# Nanobody replacements against an Erysipelothrix GNAT acetyltransferase

The target is a GNAT-family acetyltransferase from Erysipelothrix, possibly a single domain of it.

Target sequence: MITIQTTTIEQVLPIRHKAMYPDGPITLAQTEDDLHATHYGLFIDQQCLSVITAVDHDDTIQLRKFATLPSLQNQGYGSMLLSHVLSLYNGRIILNARTSKISYYKRFGFRQTNQTFTRNDIDYCIMEVLR

Starting nanobody, numbered sequentially along the chain: EVQLQASGGGFVQPGGSLRLSCAASGSTFSNFAMGWFRQAPGKEREFVSAINPVRGGRSYYADSVKGRFTISRDNSKNTVYLQMNSLRAEDTATYYCAPSYYVNGRWTAQYWGQGTQVTVSS

This is the structural model for those sequences.
């Protein structure tokens, strides 16, 4: 049985770690916003498989740390989670997309902005959707 | 796992009002989006309304009920409500509540409690 719900940082961190920072310490998966952010997870039979974090910046929601367990990627779980979380908010929603993922986020209604940056030799574009 | 009990149905004349309640028991009700669905005899179950789990978050309504129905929740009582005003004969159905998800362009649910019957008759 698939469920999508808010969850705790303790559930989120292992998923972020395995998917995004597998060769480093789990502390790399933490952010300053985690204490005050809302965390979401997709679960199958109480096991968390995919996570995303929403940070409230007053007039804008920033989605961060969108991660799916590596063994379960490309099976639509991340897309199910993202679709549901987008449905929960009004107004402007933003995220920092790798340039390789711009087409993916466009399928959910995101559009590129003119704001870009490079971090650790990876190029990012800020993308937004109005809900 | 959430156990669901819908109540508050009944008979009402067109233009009348009813308030449905859905009490949830079990684990963390406040973590789920909650929805109302309905099924008329001989028809498929359809989405009515949904409310997200976060305070100040968005509520959703099927076009057929917008402006007439209002969804709300009280997380301290693990209860979701549906206030139904200006009822019409076409609102006659069994109403179900469930933890709900927006996927593939629609609201859906994977398990259901018992429903409550709403009958609108002139």
């Amino acid at each position: 049985m698939i469920t999508i719900q808010t969850t705790t940082i303790e559930q989120v961190l292992p998923i972020r770690h395995k998917a995004m920072y597998p060769d480093g310490p789990i502390t790399l998966a933490q952010t300053e916003d985690d204490l005050h952010a809302t965390h979401y997870g997709l679960f199958i039979d109480q096991q968390c498989l995919s996570v995303i974090t929403a940070v409230d910046h007053d007039d804008t929601i920033q989605l961060r740390k969108f991660a799916t367990l590596p063994s379960l990627q490309n099976q639509g779980y991340g897309s199910m989670l993202l679709s549901h979380v987008l449905s929960l908010y009004n107004g402007r929603i933003i995220l920092n997309a790798r340039t390789s993922k711009i087409s993916y986020y466009k399928r959910f209604g995101f559009r590129q902005t003119n704001q870009t940056f490079t971090r650790n030799d990876i190029d990012y574009c800020i993308m937004e959707v109005l809900r | 796992e959430v156990q669901l009990q819908a109540s508050g149905g009944g008979f009402v004349q067109p233009g009348g009002s009813l308030r449905l309640s859905c009490a949830a028991s079990g684990s963390t009700f406040s973590n789920f989006a909650m929805g109302w669905f309905r099924q008329a005899p001989g028809k498929e179950r359809e989405f009515v309304s949904a409310i997200n789990p976060v305070r100040g978050g968005r509520s959703y309504y099927a076009d057929s009920v917008k402006g007439r129905f209002t969804i709300s929740r009280d997380n301290s009582k693990n209860t979701v409500y549906l206030q139904m005003n200006s009822l019409r004969a076409e609102d006659t159905a069994t109403y179900y509540c469930a933890p709900s998800y927006y996927v593939n362009g629609r609201w859906t649910a994977q398990y259901w409690g018992q429903g409550t019957q709403v009958t609108v008759s002139s």

All structures and binding effects described here were predicted by computation, and none is an experimental finding.

## N52→G

The first step removed the side chain of binder N52, in CDR2. Its contacts were unknown, since the starting design could not be placed reliably on the target.

The replacement was predicted to improve binding greatly, and this variant became the parent, the design on which later steps built. G52 only grazed target L88, so its own contact explained little. Glycine may have given the loop the room or flexibility to settle against the target.

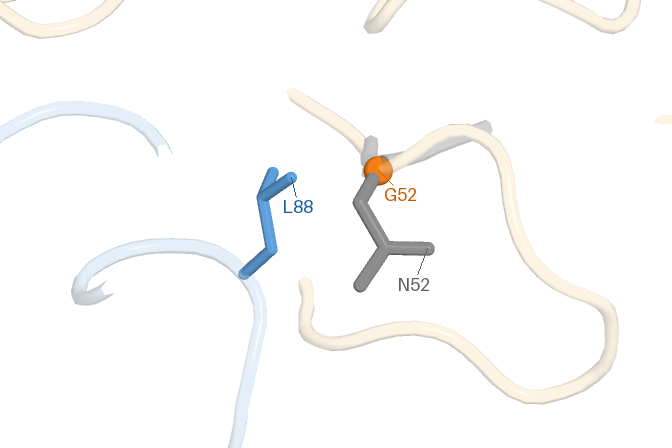
N52→G near target L88, with the old side chain in gray, the new one in orange and target residues in blue. Throughout, dashed lines are the polar contacts of just the one model drawn; the description keeps to bonds found in a majority of the models.

## Q110→K

In CDR3, binder Q110 lay against target M1 and I2 and hydrogen-bonded to the I2 backbone.

Lysine was expected to reduce affinity and was not kept. It touched only target M1, and the hydrogen bond was gone. A long, positively charged side chain may be a poor fit beside the target's amino terminus.

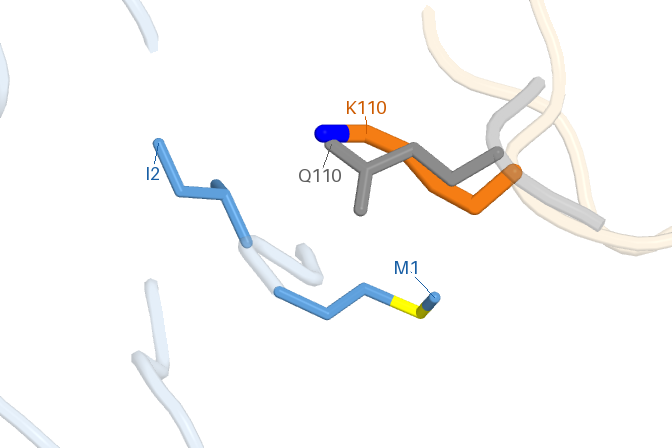
Q110→K beside target M1 and I2.

## N31→F/Q110→L

Binder N31, in CDR1, rested against target T6 and hydrogen-bonded to it through both backbone and side chain. Binder Q110 held the target I2 backbone.

Making both hydrophobic was computed to be highly unfavorable, and the parent stood. No reliable binding mode remained. Neither new side chain could form hydrogen bonds, a plausible cause, though this step could not apportion the damage.

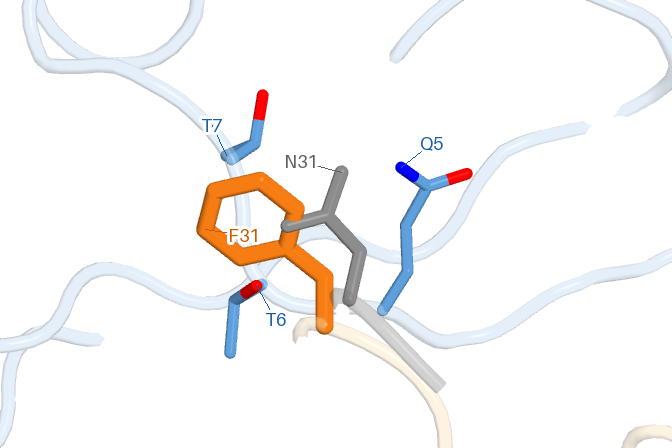
N31→F overlaid on the parent's pose, near target Q5, T6 and T7.

## N31→D/P53→D

This step put acidic residues at binder N31, the partner of target T6, and at binder P53, which sat against target L88 from CDR2.

The pair was predicted to impair binding severely and was dropped. The variant could not be positioned with any certainty. Charge next to a leucine is costly, and losing proline may have loosened the loop, but either replacement could have been responsible.

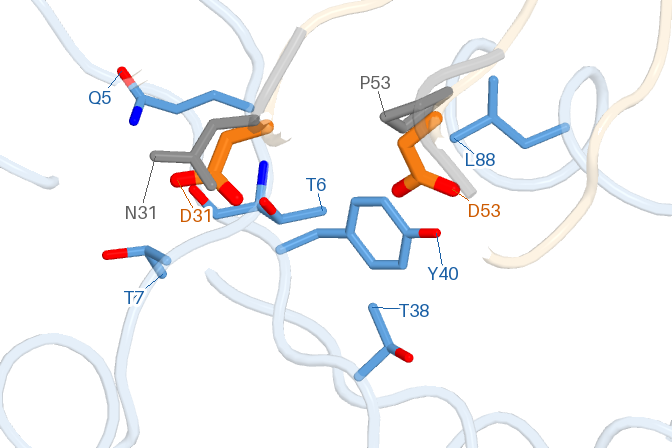
N31→D/P53→D overlaid on the parent's pose, with target Q5, T6, T7, T38, Y40 and L88.

## V103→A

Binder V103, in CDR3, touched M80 on a target helix.

Trimming it to alanine was expected to enhance affinity substantially, and the variant became the parent. A103 still met target M80, while binder Y101 gained contacts with target I2 and M80, and binder R58 with target Y89. The branched valine had probably kept its neighbors from seating fully.

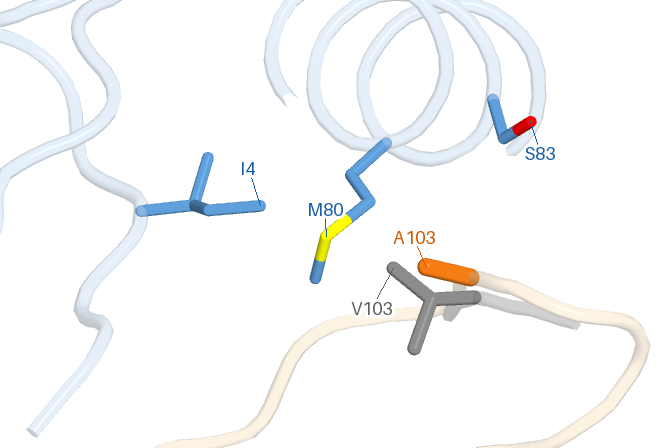
V103→A among target I4, M80 and S83.

## S100→N/Q110→T

In the new parent's CDR3, S100 brushed target H84, while Q110 now lay against target T3 and hydrogen-bonded to the target I4 backbone.

Predicted affinity was essentially unchanged, so the parent was retained. N100 stayed marginal, T110 kept the T3 contact without the hydrogen bond, and binder W107 lost touch with target H84. Glutamine's bond therefore seemed dispensable, unless the two replacements offset each other.

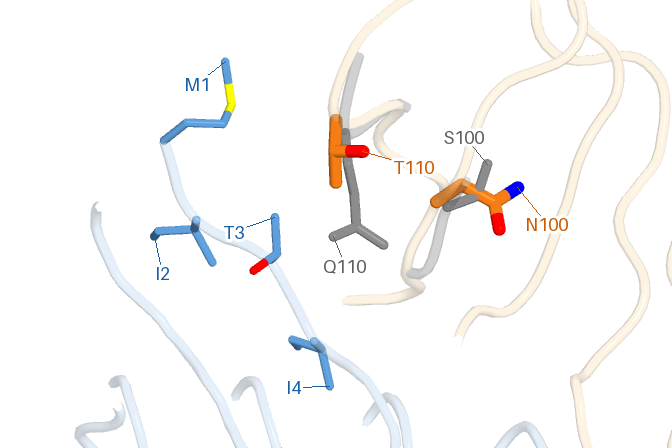
S100→N/Q110→T, with target M1, I2, T3 and I4.

## N31→F

Phenylalanine was now tried alone in place of binder N31, which still made backbone and side-chain hydrogen bonds with target T6.

The change was computed to be strongly unfavorable and was discarded. F31 kept the backbone bond and leaned on target Q5, but the side-chain bond disappeared, as did the contact between binder V54 and target Y89. An aromatic ring apparently could not substitute for a compact polar partner to the threonine.

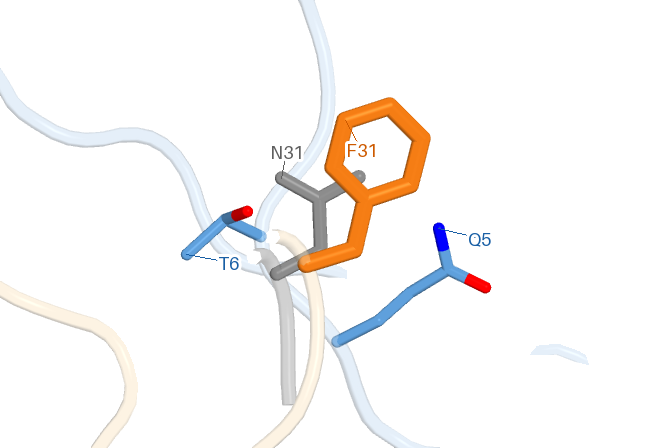
N31→F beside target Q5 and T6.

## Y102→Q/Y111→L

Both tyrosines belonged to the binder's CDR3. Y102 hydrogen-bonded through its backbone to target H84 and lay against target S87, while Y111 touched target M1.

Replacing them was expected to reduce affinity sharply, and neither change was kept. Q102 retained the S87 contact and one bond to H84 but lost the backbone-to-backbone bond. L111 made no lasting contact, and binder V54 and A103 came away from target Y89 and M80. The rings may have braced the wider interface, though their separate roles were unresolved.

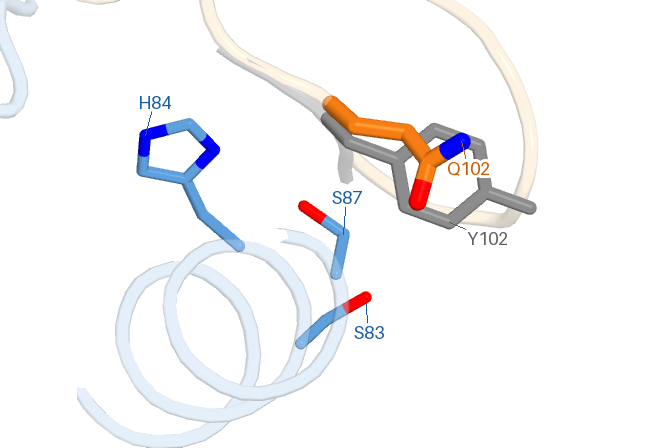
Y102→Q near target S83, H84 and S87.

## R58→T

Binder R58, in CDR2, lay along target Y89 and N90 and hydrogen-bonded to N90, but also sat close to the like charge of target R131.

Threonine was predicted to impair binding, leaving the parent in place. It removed the charge conflict, kept a bond to N90, and added contact and a backbone hydrogen bond with target L88, yet no longer reached Y89. Arginine's long reach to that ring may have outweighed the repulsion.

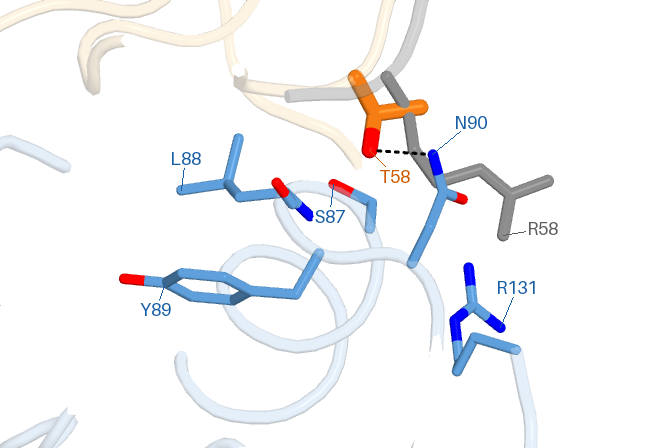
R58→T with target S87, L88, Y89, N90 and R131.

## P53→F

Binder P53, whose small ring rested on target L88, was exchanged for a much larger aromatic residue.

The result was computed to be very unfavorable and was not carried forward. The nanobody took up a different pose, with F53 against target I2 and I44. Hydrophobicity alone was evidently insufficient, and the original site probably needed proline's compactness or rigidity.

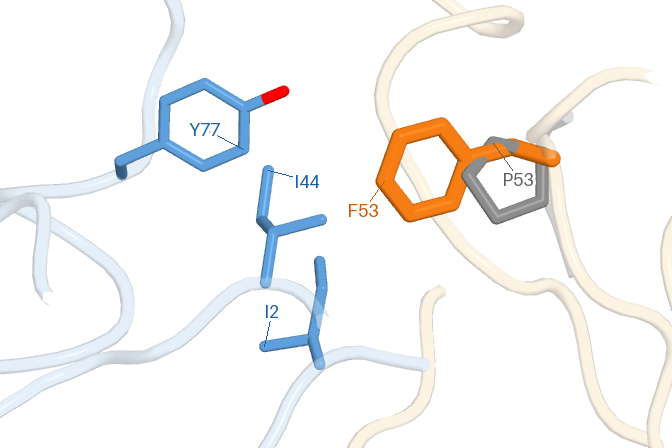
P53→F with the parent overlaid on the variant's pose, near target I2, I44 and Y77.

## F32→W

In CDR1, binder F32 lay against Q5 on a target strand.

Enlarging the ring was expected to reduce affinity, and phenylalanine stayed. W32 touched both target T3 and Q5, and binder R58 gained contact with target L88. These additions did not explain the outcome, although the bulkier indole may have fitted with some strain.

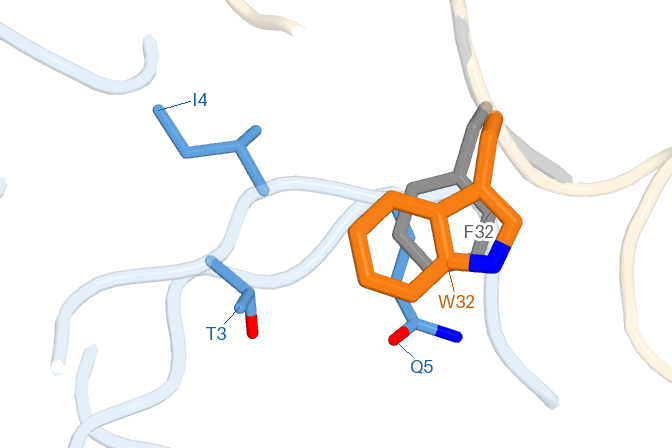
F32→W along target T3, I4 and Q5.

## F32→A/G56→P

This step removed the binder F32 ring from target Q5 and put proline at binder G56, a CDR2 residue in light contact with target N90.

A large loss of binding was predicted, and the pair was set aside. A32 only skimmed target I4, and P56 had no stable contact. Binder V54 and R58 both lost their packing against target Y89, although R58 gained a bond to its backbone. The missing ring, a distorted CDR2 or both could have been the cause.

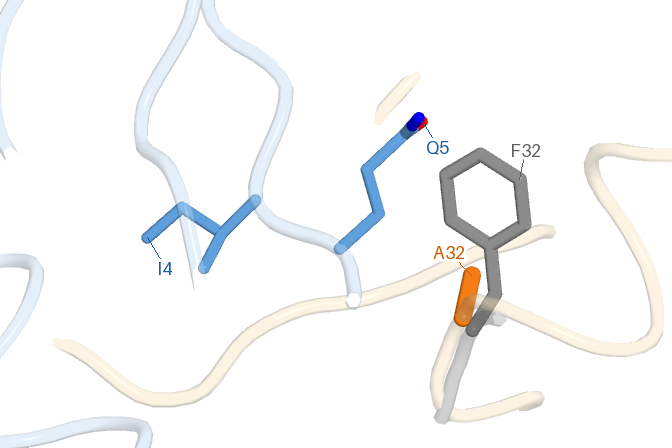
F32→A near target I4 and Q5.

## R58→G/Y101→K

Binder R58 engaged target Y89 and N90. Binder Y101, in CDR3, bridged the target's strand residues I2 and I4 and helix residues M80 and H84.

Together the replacements were computed to be severely unfavorable, so the parent stood. No dependable complex emerged. Glycine removed one broad contact and lysine brought charge to a largely nonpolar patch, and either might have been enough.

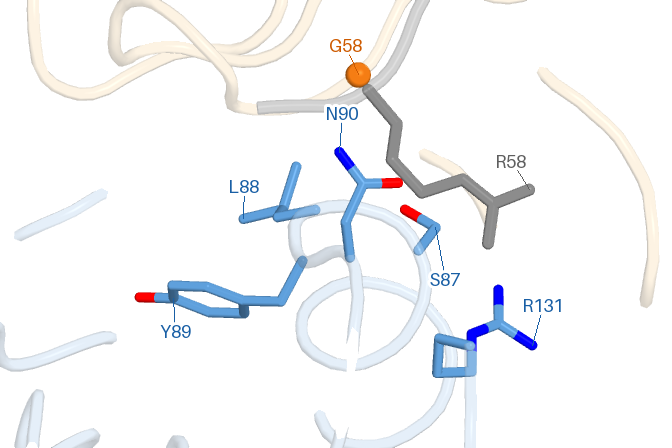
R58→G overlaid on the parent's pose, with target S87, L88, Y89, N90 and R131.

## N31→P/S100→N

Proline replaced binder N31, the hydrogen-bonding partner of target T6, and asparagine replaced binder S100, at the edge of target H84.

This combination was expected to reduce affinity greatly and was not adopted. The binding mode became uncertain. S100→N had been tolerated in another pair, making proline the likelier cause, though it was not tested alone. Proline lacks both a polar side chain and a backbone NH.

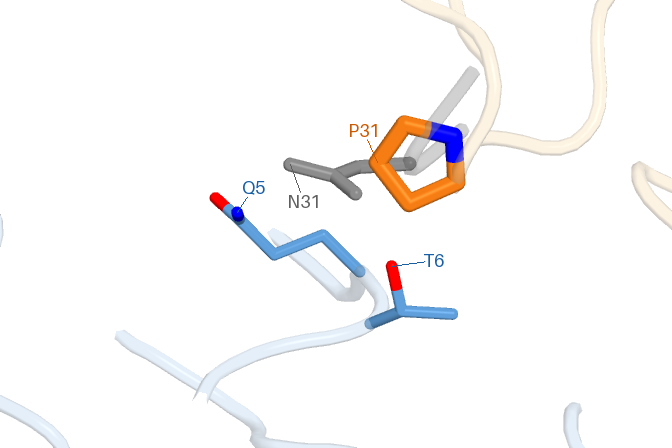
N31→P overlaid on the parent's pose, beside target Q5 and T6.

## A109→P

Binder A109, in CDR3, had no persistent contact with the target.

Proline was computed to be about neutral, and the parent was left as it was. P109 also stayed clear of the target, suggesting that the loop could accept a constrained backbone here without gaining from it.

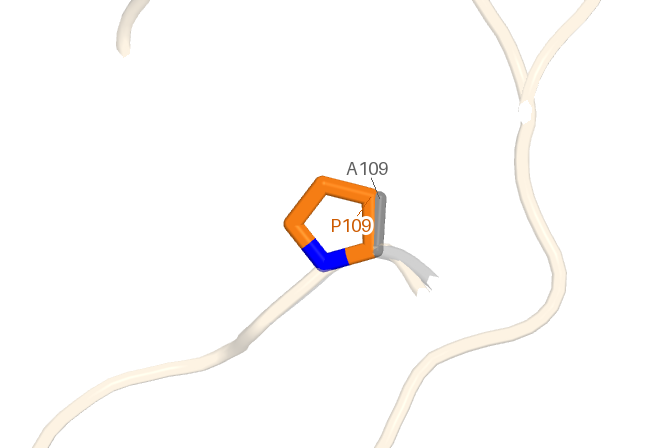
A109→P, with no target residue close enough to draw.

## A33→V

Binder A33, in CDR1, made glancing contact with target H84 and L88.

Valine was predicted to impair binding badly and was rejected. It pressed against H84, but binder W107 lost that histidine, and binder V54 and R58 lost their packing with target Y89, despite a new bond from R58 to its backbone. The extra bulk probably wedged the neighboring loops away from the target.

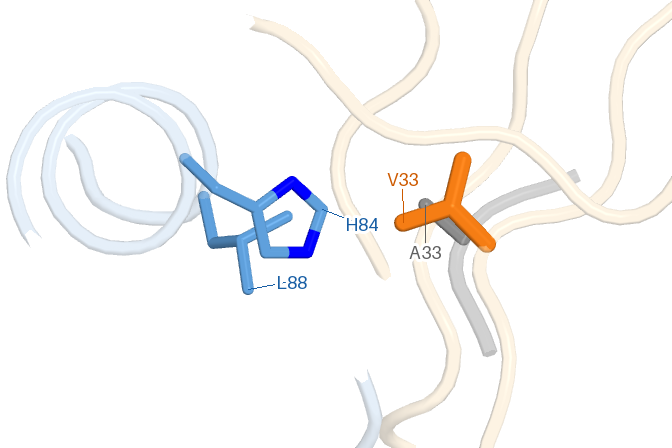
A33→V next to target H84 and L88.

## A109→P/Q110→S

Proline again replaced binder A109, which stood clear of the target. Serine replaced binder Q110, which touched target T3 and bonded to the target I4 backbone.

The pair was expected to enhance affinity and became the parent. P109 remained out of contact, S110 hydrogen-bonded to the target I2 backbone, and binder F32 gained target T3. The shorter serine may have freed room for that ring. Since proline alone had been neutral, serine probably mattered, though it may have needed proline beside it.

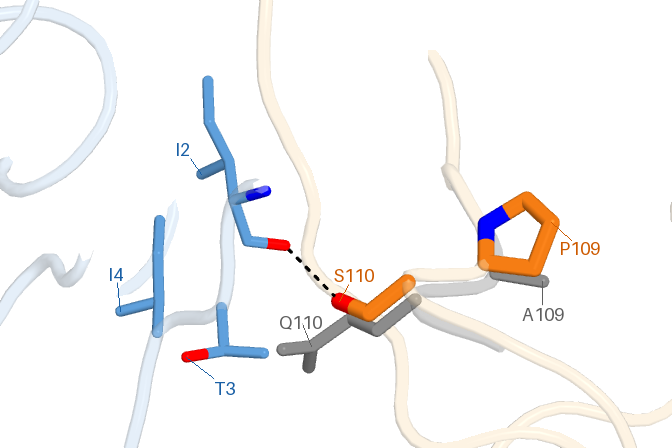
A109→P/Q110→S near target I2, T3 and I4.

## S110→R

Arginine was tried in place of binder S110 and its hydrogen bond to the target I2 backbone.

It was computed to be unfavorable, and serine was retained. R110 lay against target M1 and T3 without that bond, and binder F32 lost T3. As with lysine, a long cationic side chain seemed ill suited here, and it may have displaced the ring.

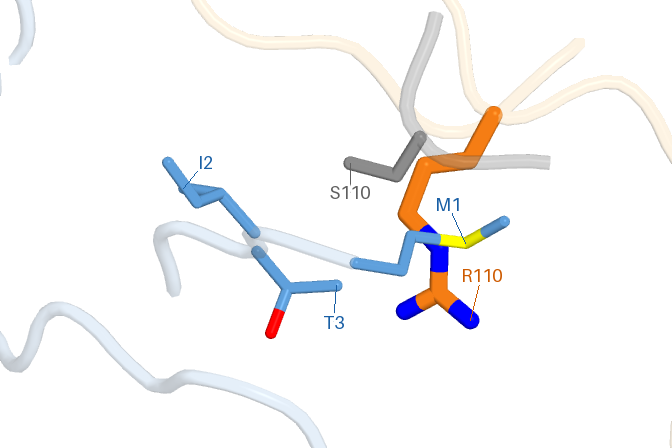
S110→R beside target M1, I2 and T3.

## The final design and what the target favors

The best design carried N52→G/V103→A/A109→P/Q110→S. It had a confidently modeled interface and was predicted to bind far better than the start.

Final sequence: EVQLQASGGGFVQPGGSLRLSCAASGSTFSNFAMGWFRQAPGKEREFVSAIGPVRGGRSYYADSVKGRFTISRDNSKNTVYLQMNSLRAEDTATYYCAPSYYANGRWTPSYWGQGTQVTVSS

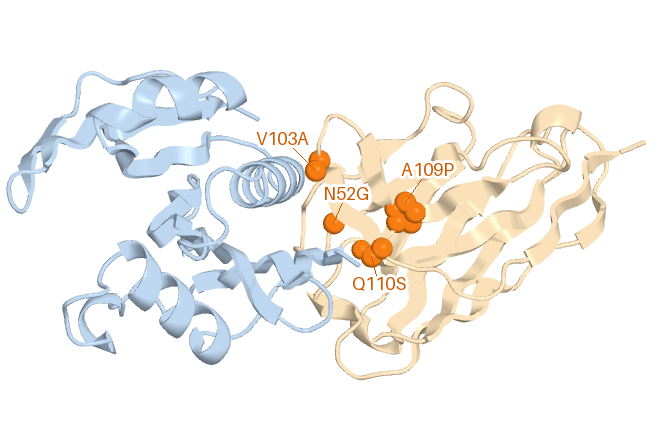
The final complex, with the target in pale blue, the binder in pale orange and side chains differing from the start as orange spheres.

Along the target's amino-terminal stretch, the predictions favored binder asparagine at 31 to hydrogen-bond with T6, phenylalanine at 32 against T3 and Q5, and a short polar serine at 110 for the I2 backbone. Binder Y111 covered target M1.

Against the target helix, binder Y101 spanned target I2, I4, M80 and H84, while binder Y102 and W107 engaged target H84 and binder Y60 and Y102 met target S87. The predictions supported keeping these aromatics, although none was replaced alone. Around them, small binder residues were preferred: alanine at 33 and 103, and glycine at 52.

At target L88, Y89 and N90, the modeled interface relied on binder P53, V54, G56 and R58, with arginine preferred to threonine despite nearby target R131. Loss of the V54 contact with Y89 repeatedly accompanied large predicted losses.

The predictions argued against added bulk at binder positions 32, 33 and 53, positive charge at 110, and giving up asparagine at 31. Overall, they favored making room for the existing aromatic residues over adding contacts with larger side chains.